# Binder design against a peptidyl-prolyl cis-trans isomerase

The target is a peptidyl-prolyl cis-trans isomerase from Pseudomonadota.

Target sequence: MAQHAKDAFSTSPVTLTFDAGIVEVETYNWEAPITAANFLNYVTTGFYDQTLVHRAINDFMIQMGWIAYLGRDTFERIEWEQKAPGPAIFNEASNGLSNVRGALAMARTSDPNSATSQFFINQANNTFLDYGSASNPDGYAVFGRVISGLSVVDTIAAERTTSVSGIGQDVPSRGVVLESAVAGN

Starting minibinder: KKTFVEVFVFALQILNKVRKAEFGDDRKKQLAFQVEIIKDVKERILEKGGKVSDKEFLELTIEAFKHSKEYKGKGISLEEVVKKFEKMIKEL

Computed backbone of the complex, before any changes:
Amino acid sequence: MAQHAKDAFSTSPVTLTFDAGIVEVETYNWEAPITAANFLNYVTTGFYDQTLVHRAINDFMIQMGWIAYLGRDTFERIEWEQKAPGPAIFNEASNGLSNVRGALAMARTSDPNSATSQFFINQANNTFLDYGSASNPDGYAVFGRVISGLSVVDTIAAERTTSVSGIGQDVPSRGVVLESAVAGN
Amino acid sequence: KKTFVEVFVFALQILNKVRKAEFGDDRKKQLAFQVEIIKDVKERILEKGGKVSDKEFLELTIEAFKHSKEYKGKGISLEEVVKKFEKMIKEL
């Protein structure tokens, strides 16, 4: 098989350790270089450590990279705060990658160039999020994939959820914590 | 010792600073420049059989800046870019 563009510089592995289990992912450094470098910078600086999965929708996706988990109070309520991310990045959704099951993509506002730190893992084939789709013509930039641990993603996506003022809808009620994100060699 | 992740993030951070300094708010020119640099580096890696060291990756990135027709060096000069990349190479 051809190994040219797909060797050590084409992907970078990252281990996502959730309280629910481990998900191994890799970035697409050639297809989404801005997005991959942005994500890897958040990983290596510890930005994602001790953050919540703050949005989980079964048969759709799980989303994280915004809300710091600060522990629990004496009533076992989750203490949290919003994290301040770095600058927004350009939307690389036109790279030809699809929001299929296991794809990592950047969350953003309606401004296609507003992604910062938040990302989601597609639990389902969400091709309506792809560049050029009728629903989302600007698309959501896929920048990586799950190598292993899709069953952990499925478990998290199926959590019971509630609305939390200051966060939003679809927040896992029990609190799902991304404990660490660690780049491999 | 630096990991490839650190090297890759470094290179893209410099590219981001240069494109913003060179093209300001012109998003189309910023993206075109980025595509030019990345495509040049990728093609040169492919010419070498798809495998290069971290040092070679940084050197190929310097060469891509040198060969870019769109890079005039008005905001951040090529000399400044080369010095930053050479410092990273020494830290490998």

All structures and binding outcomes here are predicted from models rather than measured.

## Trial 1

With binder mutations G49→N and G50→P, is predicted binding tightened or loosened relative to the parent sequence, the best design so far?

Result: Loosened greatly. In this loop, G49 has no steady contact and G50 grazes target H4 and A5. The variant finds no reliable placement, perhaps because the turn needs glycine's flexibility.

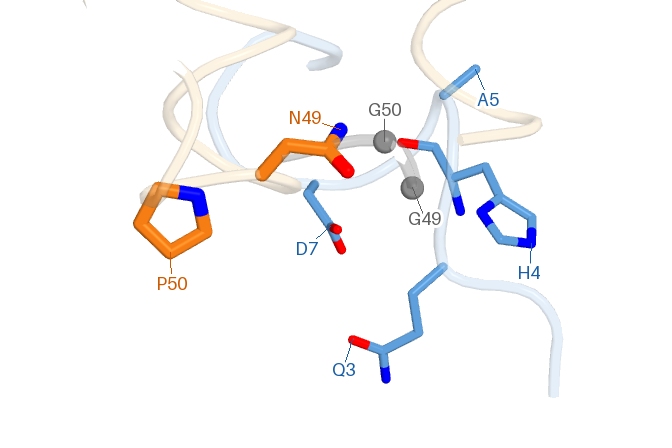
G49→N and G50→P overlaid on the parent's pose near target H4 and A5, with old side chains gray, new ones orange and target residues blue. Only one of the repeated predictions is pictured each time, with dashes for its possible hydrogen bonds; a bond that most other predictions lack is treated as absent in the text.

## Trial 2

How is predicted binding affected by Q13→L and G50→A?

Result: Negatively. Q13, in the first helix, brushes target N41, and leucine cannot hydrogen-bond through its side chain. The pose becomes uncertain. Both variants replacing G50 suffer, though neither isolates it.

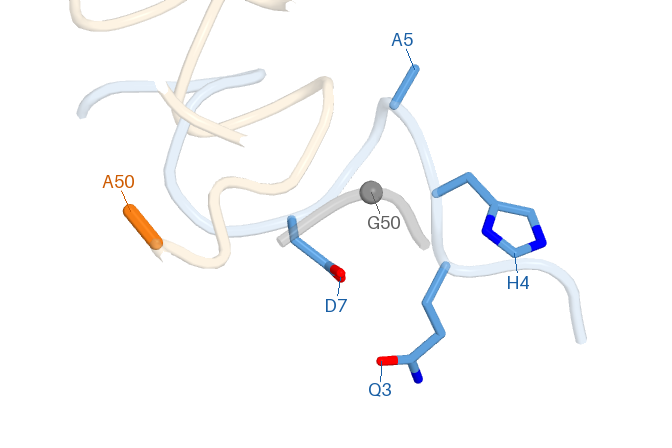
G50→A overlaid on the parent's pose near target H4 and A5.

## Trial 3

Is my colleague right that the V9→F, L46→P variant should bind more poorly than the parent sequence?

Result: Yes, far more poorly in the model, which cannot place it confidently. Phenylalanine may crowd V9's site against target A37, L40 and N41. L46 has no steady contact, but proline could disrupt its helix, the second.

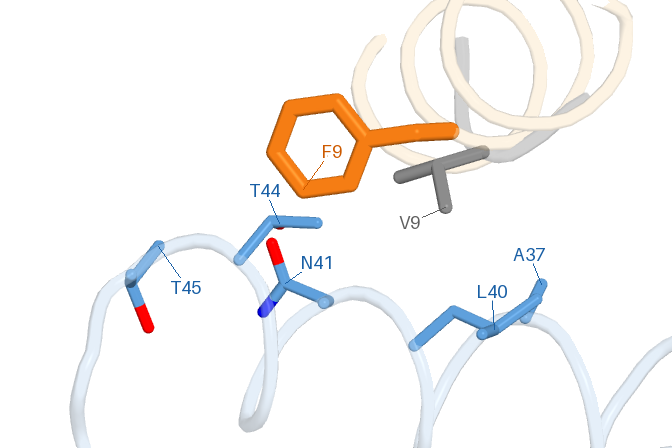
V9→F near target A37, L40 and N41.

## Trial 4

Does V5→L tighten or loosen predicted binding?

Result: It loosens it sharply. V5 nestles against target L40 and A183, whereas the leucine variant has no dependable pose. Both residues are hydrophobic, so size or shape is the likely problem.

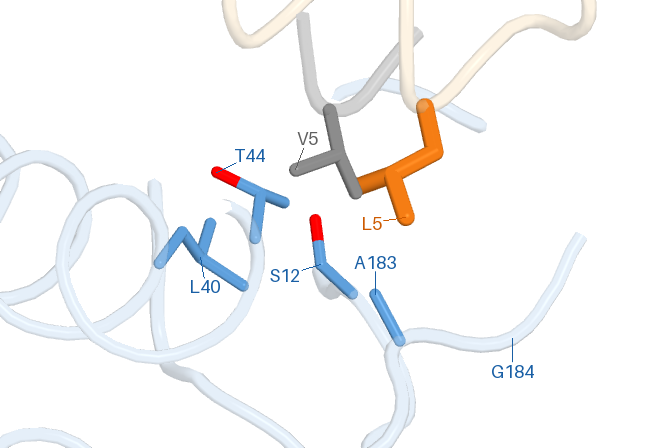
V5→L near target L40 and A183.

## Trial 5

How do N16→Q, K17→A, K20→E and K51→N affect predicted binding?

Result: Positively, and all four enter the parent sequence. N16 grazes target I34 and K51 grazes target Q3, but afterwards none of the four positions makes steady contact. Reduced positive charge might help; the contacts do not explain the gain.

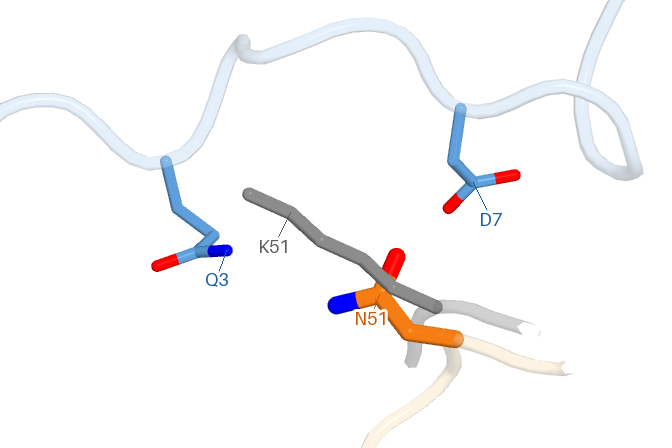
K51→N near target Q3 and D7.

## Trial 6

Is it true that Q16→R with Q34→K is expected to weaken binding?

Result: Yes, severely, and the pose is uncertain. Q16 has no steady contact, while Q34, in the second helix, lies against target I34. Added positive charge may be unwelcome beside this hydrophobic residue, but either mutation could be responsible.

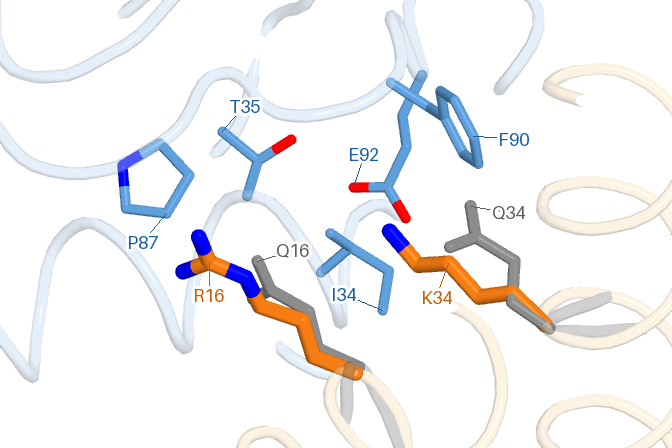
Q16→R and Q34→K overlaid on the parent's pose near target I34, F90 and E92.

## Trial 7

With Q34→R and F57→V, is modelled binding tighter or looser?

Result: Much looser, with no trustworthy pose. A positive residue again replaces the glutamine beside target I34. F57, in the third helix, has no steady contact in this parent, but shrinking it could disturb the fold.

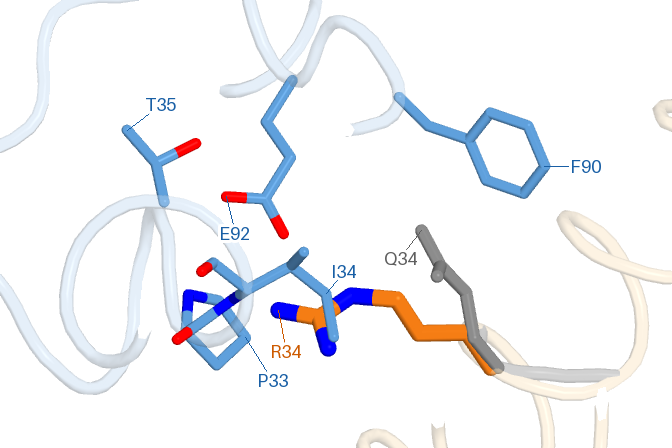
Q34→R overlaid on the parent's pose near target I34, F90 and E92.

## Trial 8

What does K42→E do to predicted binding?

Result: It weakens it. Both side chains rest on target W30, so the contact survives. Lysine's positive charge plausibly suits the electron-rich tryptophan ring better than a carboxylate does.

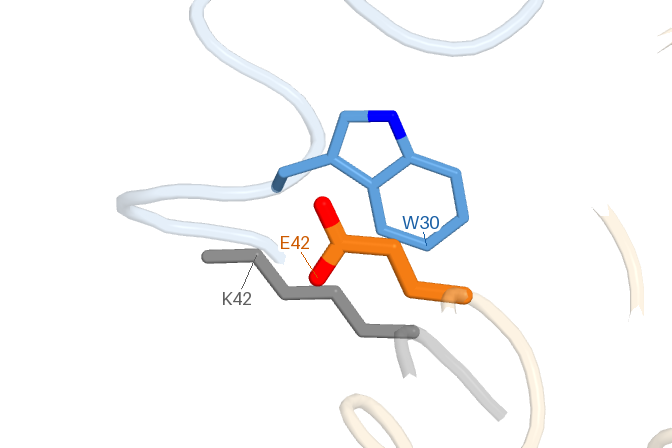
K42→E beside target W30.

## Trial 9

My colleague expects V5→M to bind more poorly than the parent sequence. Does the model agree?

Result: Yes, by a wide margin. Valine's fit against target L40 and A183 gives way to an uncertain pose. Even flexible methionine fails, suggesting little room for a longer side chain.

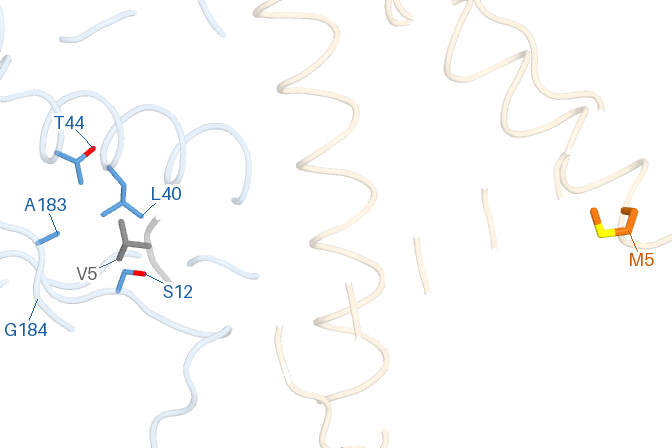
V5→M overlaid on the parent's pose near target L40 and A183.

## Trial 10

Do K42→M and S53→I tighten or loosen predicted binding?

Result: They loosen it greatly, leaving no reliable placement. Methionine removes the positive charge beside target W30, echoing trial 8. However, loop residue S53, which brushes target F9, becomes bulkier and may contribute.

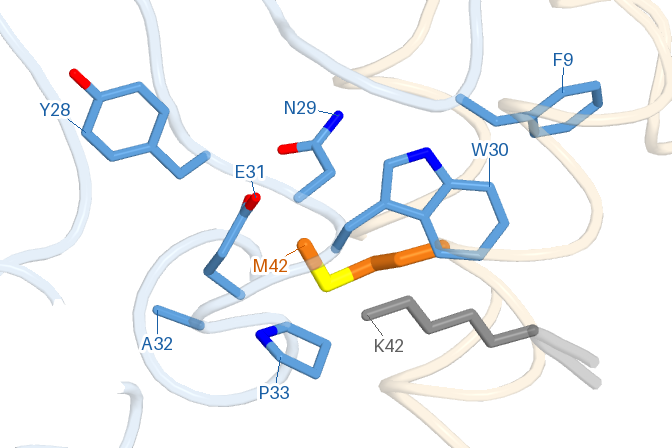
K42→M overlaid on the parent's pose near target W30.

## Trial 11

How does modelled binding respond to F4→Q and V5→Y?

Result: Very negatively, with no settled pose. Glutamine replaces a ring lying against target F9, and tyrosine puts a large ring at valine's site by target L40 and A183. Crowding would fit all three replacements of V5, though F4→Q may add to the loss.

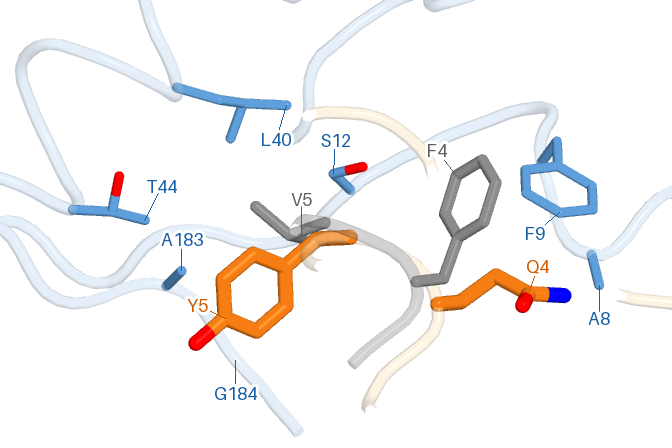
F4→Q and V5→Y near target F9, L40 and A183.

## Trial 12

Is the F57→A variant predicted to bind more poorly than the parent sequence?

Result: Yes, far more poorly, and it cannot be placed confidently. F57 touches target F9 in the starting design but not steadily in this parent, so its bulk may mainly support the binder's fold. Shrinking it could also explain trial 7 without implicating Q34→R.

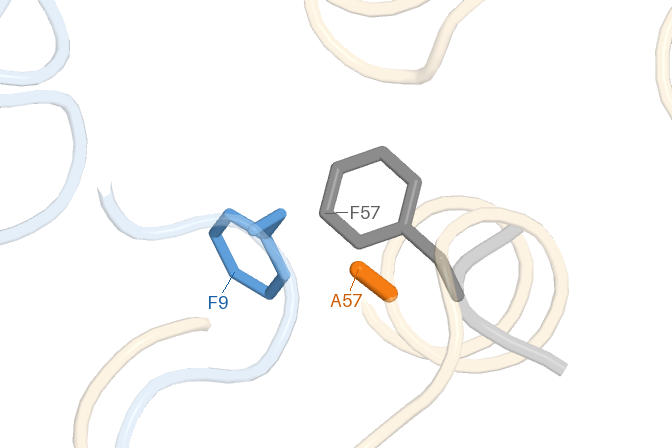
F57→A near target F9.

## Trial 13

With F4→L, is predicted binding tightened or loosened?

Result: Seemingly neither, and the parent sequence keeps F4. Leucine sits against target F9 just as phenylalanine does, suggesting that a nonaromatic hydrophobic residue suffices.

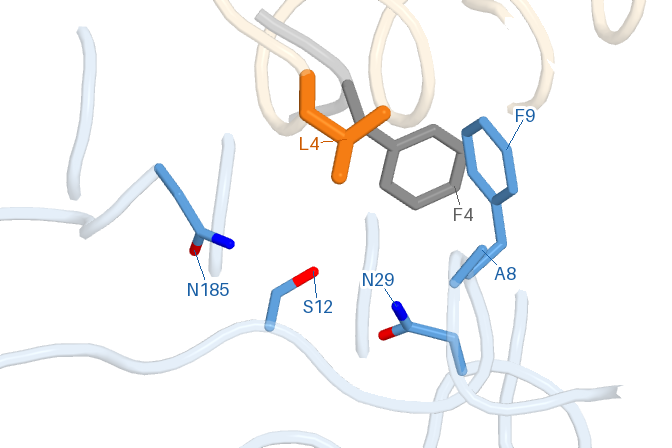
F4→L beside target F9.

## Trial 14

How is predicted binding affected by D54→L?

Result: Very positively, and L54 joins the parent sequence. D54, in the third helix, grazes target F9, while leucine makes no steady contact. Instead the pose shifts: binder I38 gains target I34, K42 hydrogen-bonds to the backbone of target W30, and L46 meets W30 too. V5 loses target A183. Removing a charge near this hydrophobic surface may let the second helix settle better.

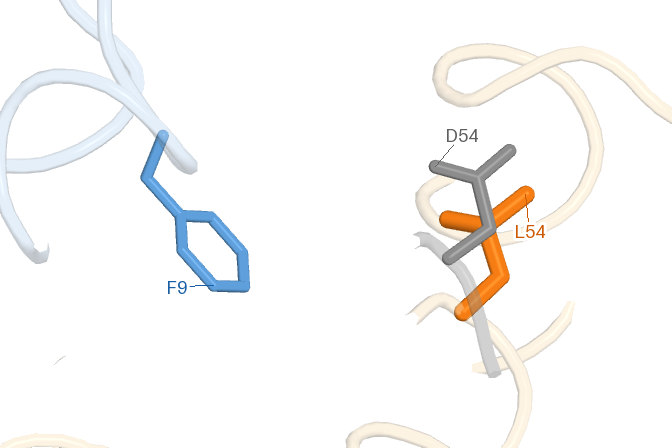
D54→L near target F9.

## Trial 15

Is my colleague right to expect weaker binding from L12→F with Y71→F?

Result: No, it is predicted to be stronger, and both mutations are kept. In the first helix, F12 retains leucine's contacts with target A37 and N38 and adds N41. Position 71, in a loop, has no steady contact before or after. The broader ring is a plausible cause, but is not tested alone.

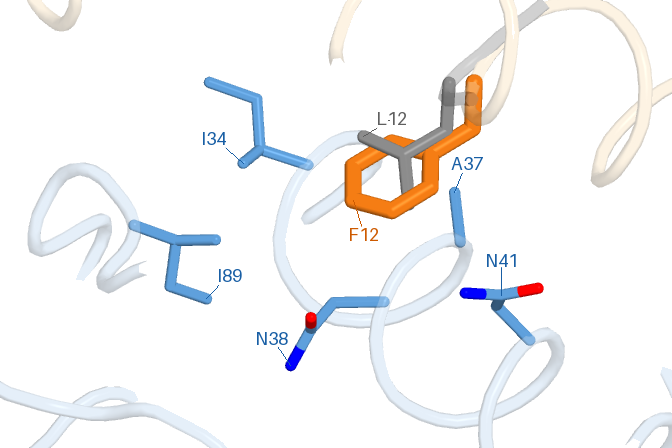
L12→F near target A37, N38 and N41.

## Trial 16

Does G49→H tighten or loosen predicted binding?

Result: Neither appreciably, so G49 stays. Glycine only brushes target H4; the histidine's backbone hydrogen-bonds to it, without evident benefit. This tolerance hints that G50→P is the more damaging mutation in trial 1.

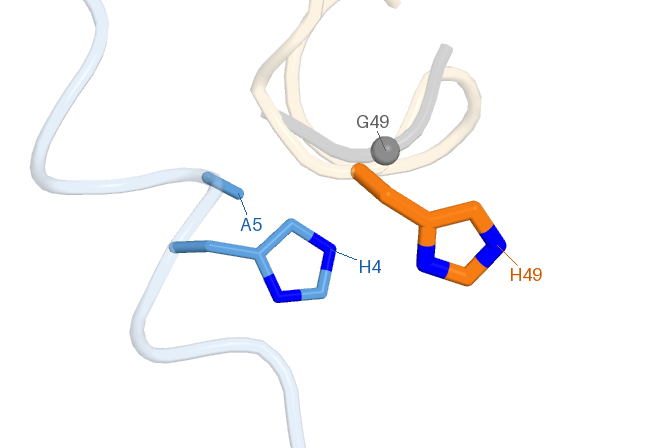
G49→H near target H4 and A5.

## What the predictions favor

The best design comes from trial 15 and carries L12→F, N16→Q, K17→A, K20→E, K51→N, D54→L and Y71→F. Its modelled interface is confident, and its predicted binding far exceeds the starting design's.

Final sequence: KKTFVEVFVFAFQILQAVREAEFGDDRKKQLAFQVEIIKDVKERILEKGGNVSLKEFLELTIEAFKHSKEFKGKGISLEEVVKKFEKMIKEL

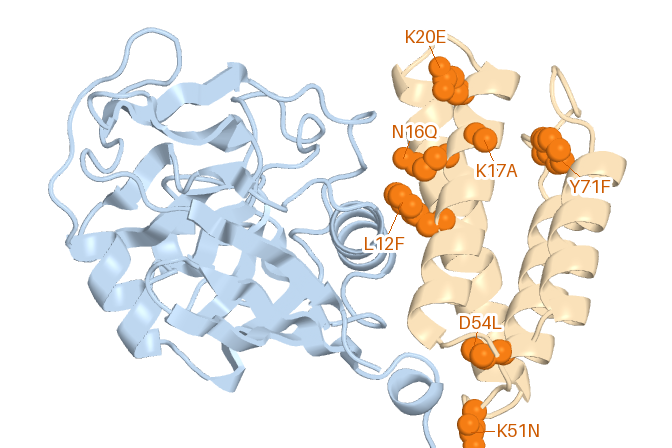
The final complex, with the target pale blue, the binder pale orange and mutated side chains as orange spheres.

The predictions favor a hydrophobic first helix: phenylalanine or leucine at 4 against target F9, compact valine at 5 against target L40, and probably valine at 9 and phenylalanine at 12 near target N41. Binder F8, never varied, spans target F9, N29, P33, A36, A37 and L40.

On the second helix, they favor lysine at 42, which joins I45 and L46 around target W30. Binder L31, V35 and I38 provide hydrophobic contacts around target F90 and I34. Polar links join binder Q13 to target N41, R27 to target D111, and R19 and Q34 to the backbone of target A88 and F90, respectively, though none is tested alone.

In the third helix, the models prefer leucine over aspartate at 54 and a bulky F57, which again touches target F9. They disfavor enlarging V5, shrinking F57 and making position 42 acidic. Evidence against replacing G50, placing proline at 46 or adding positive charge at 34 is weaker, since it comes only from combined mutations.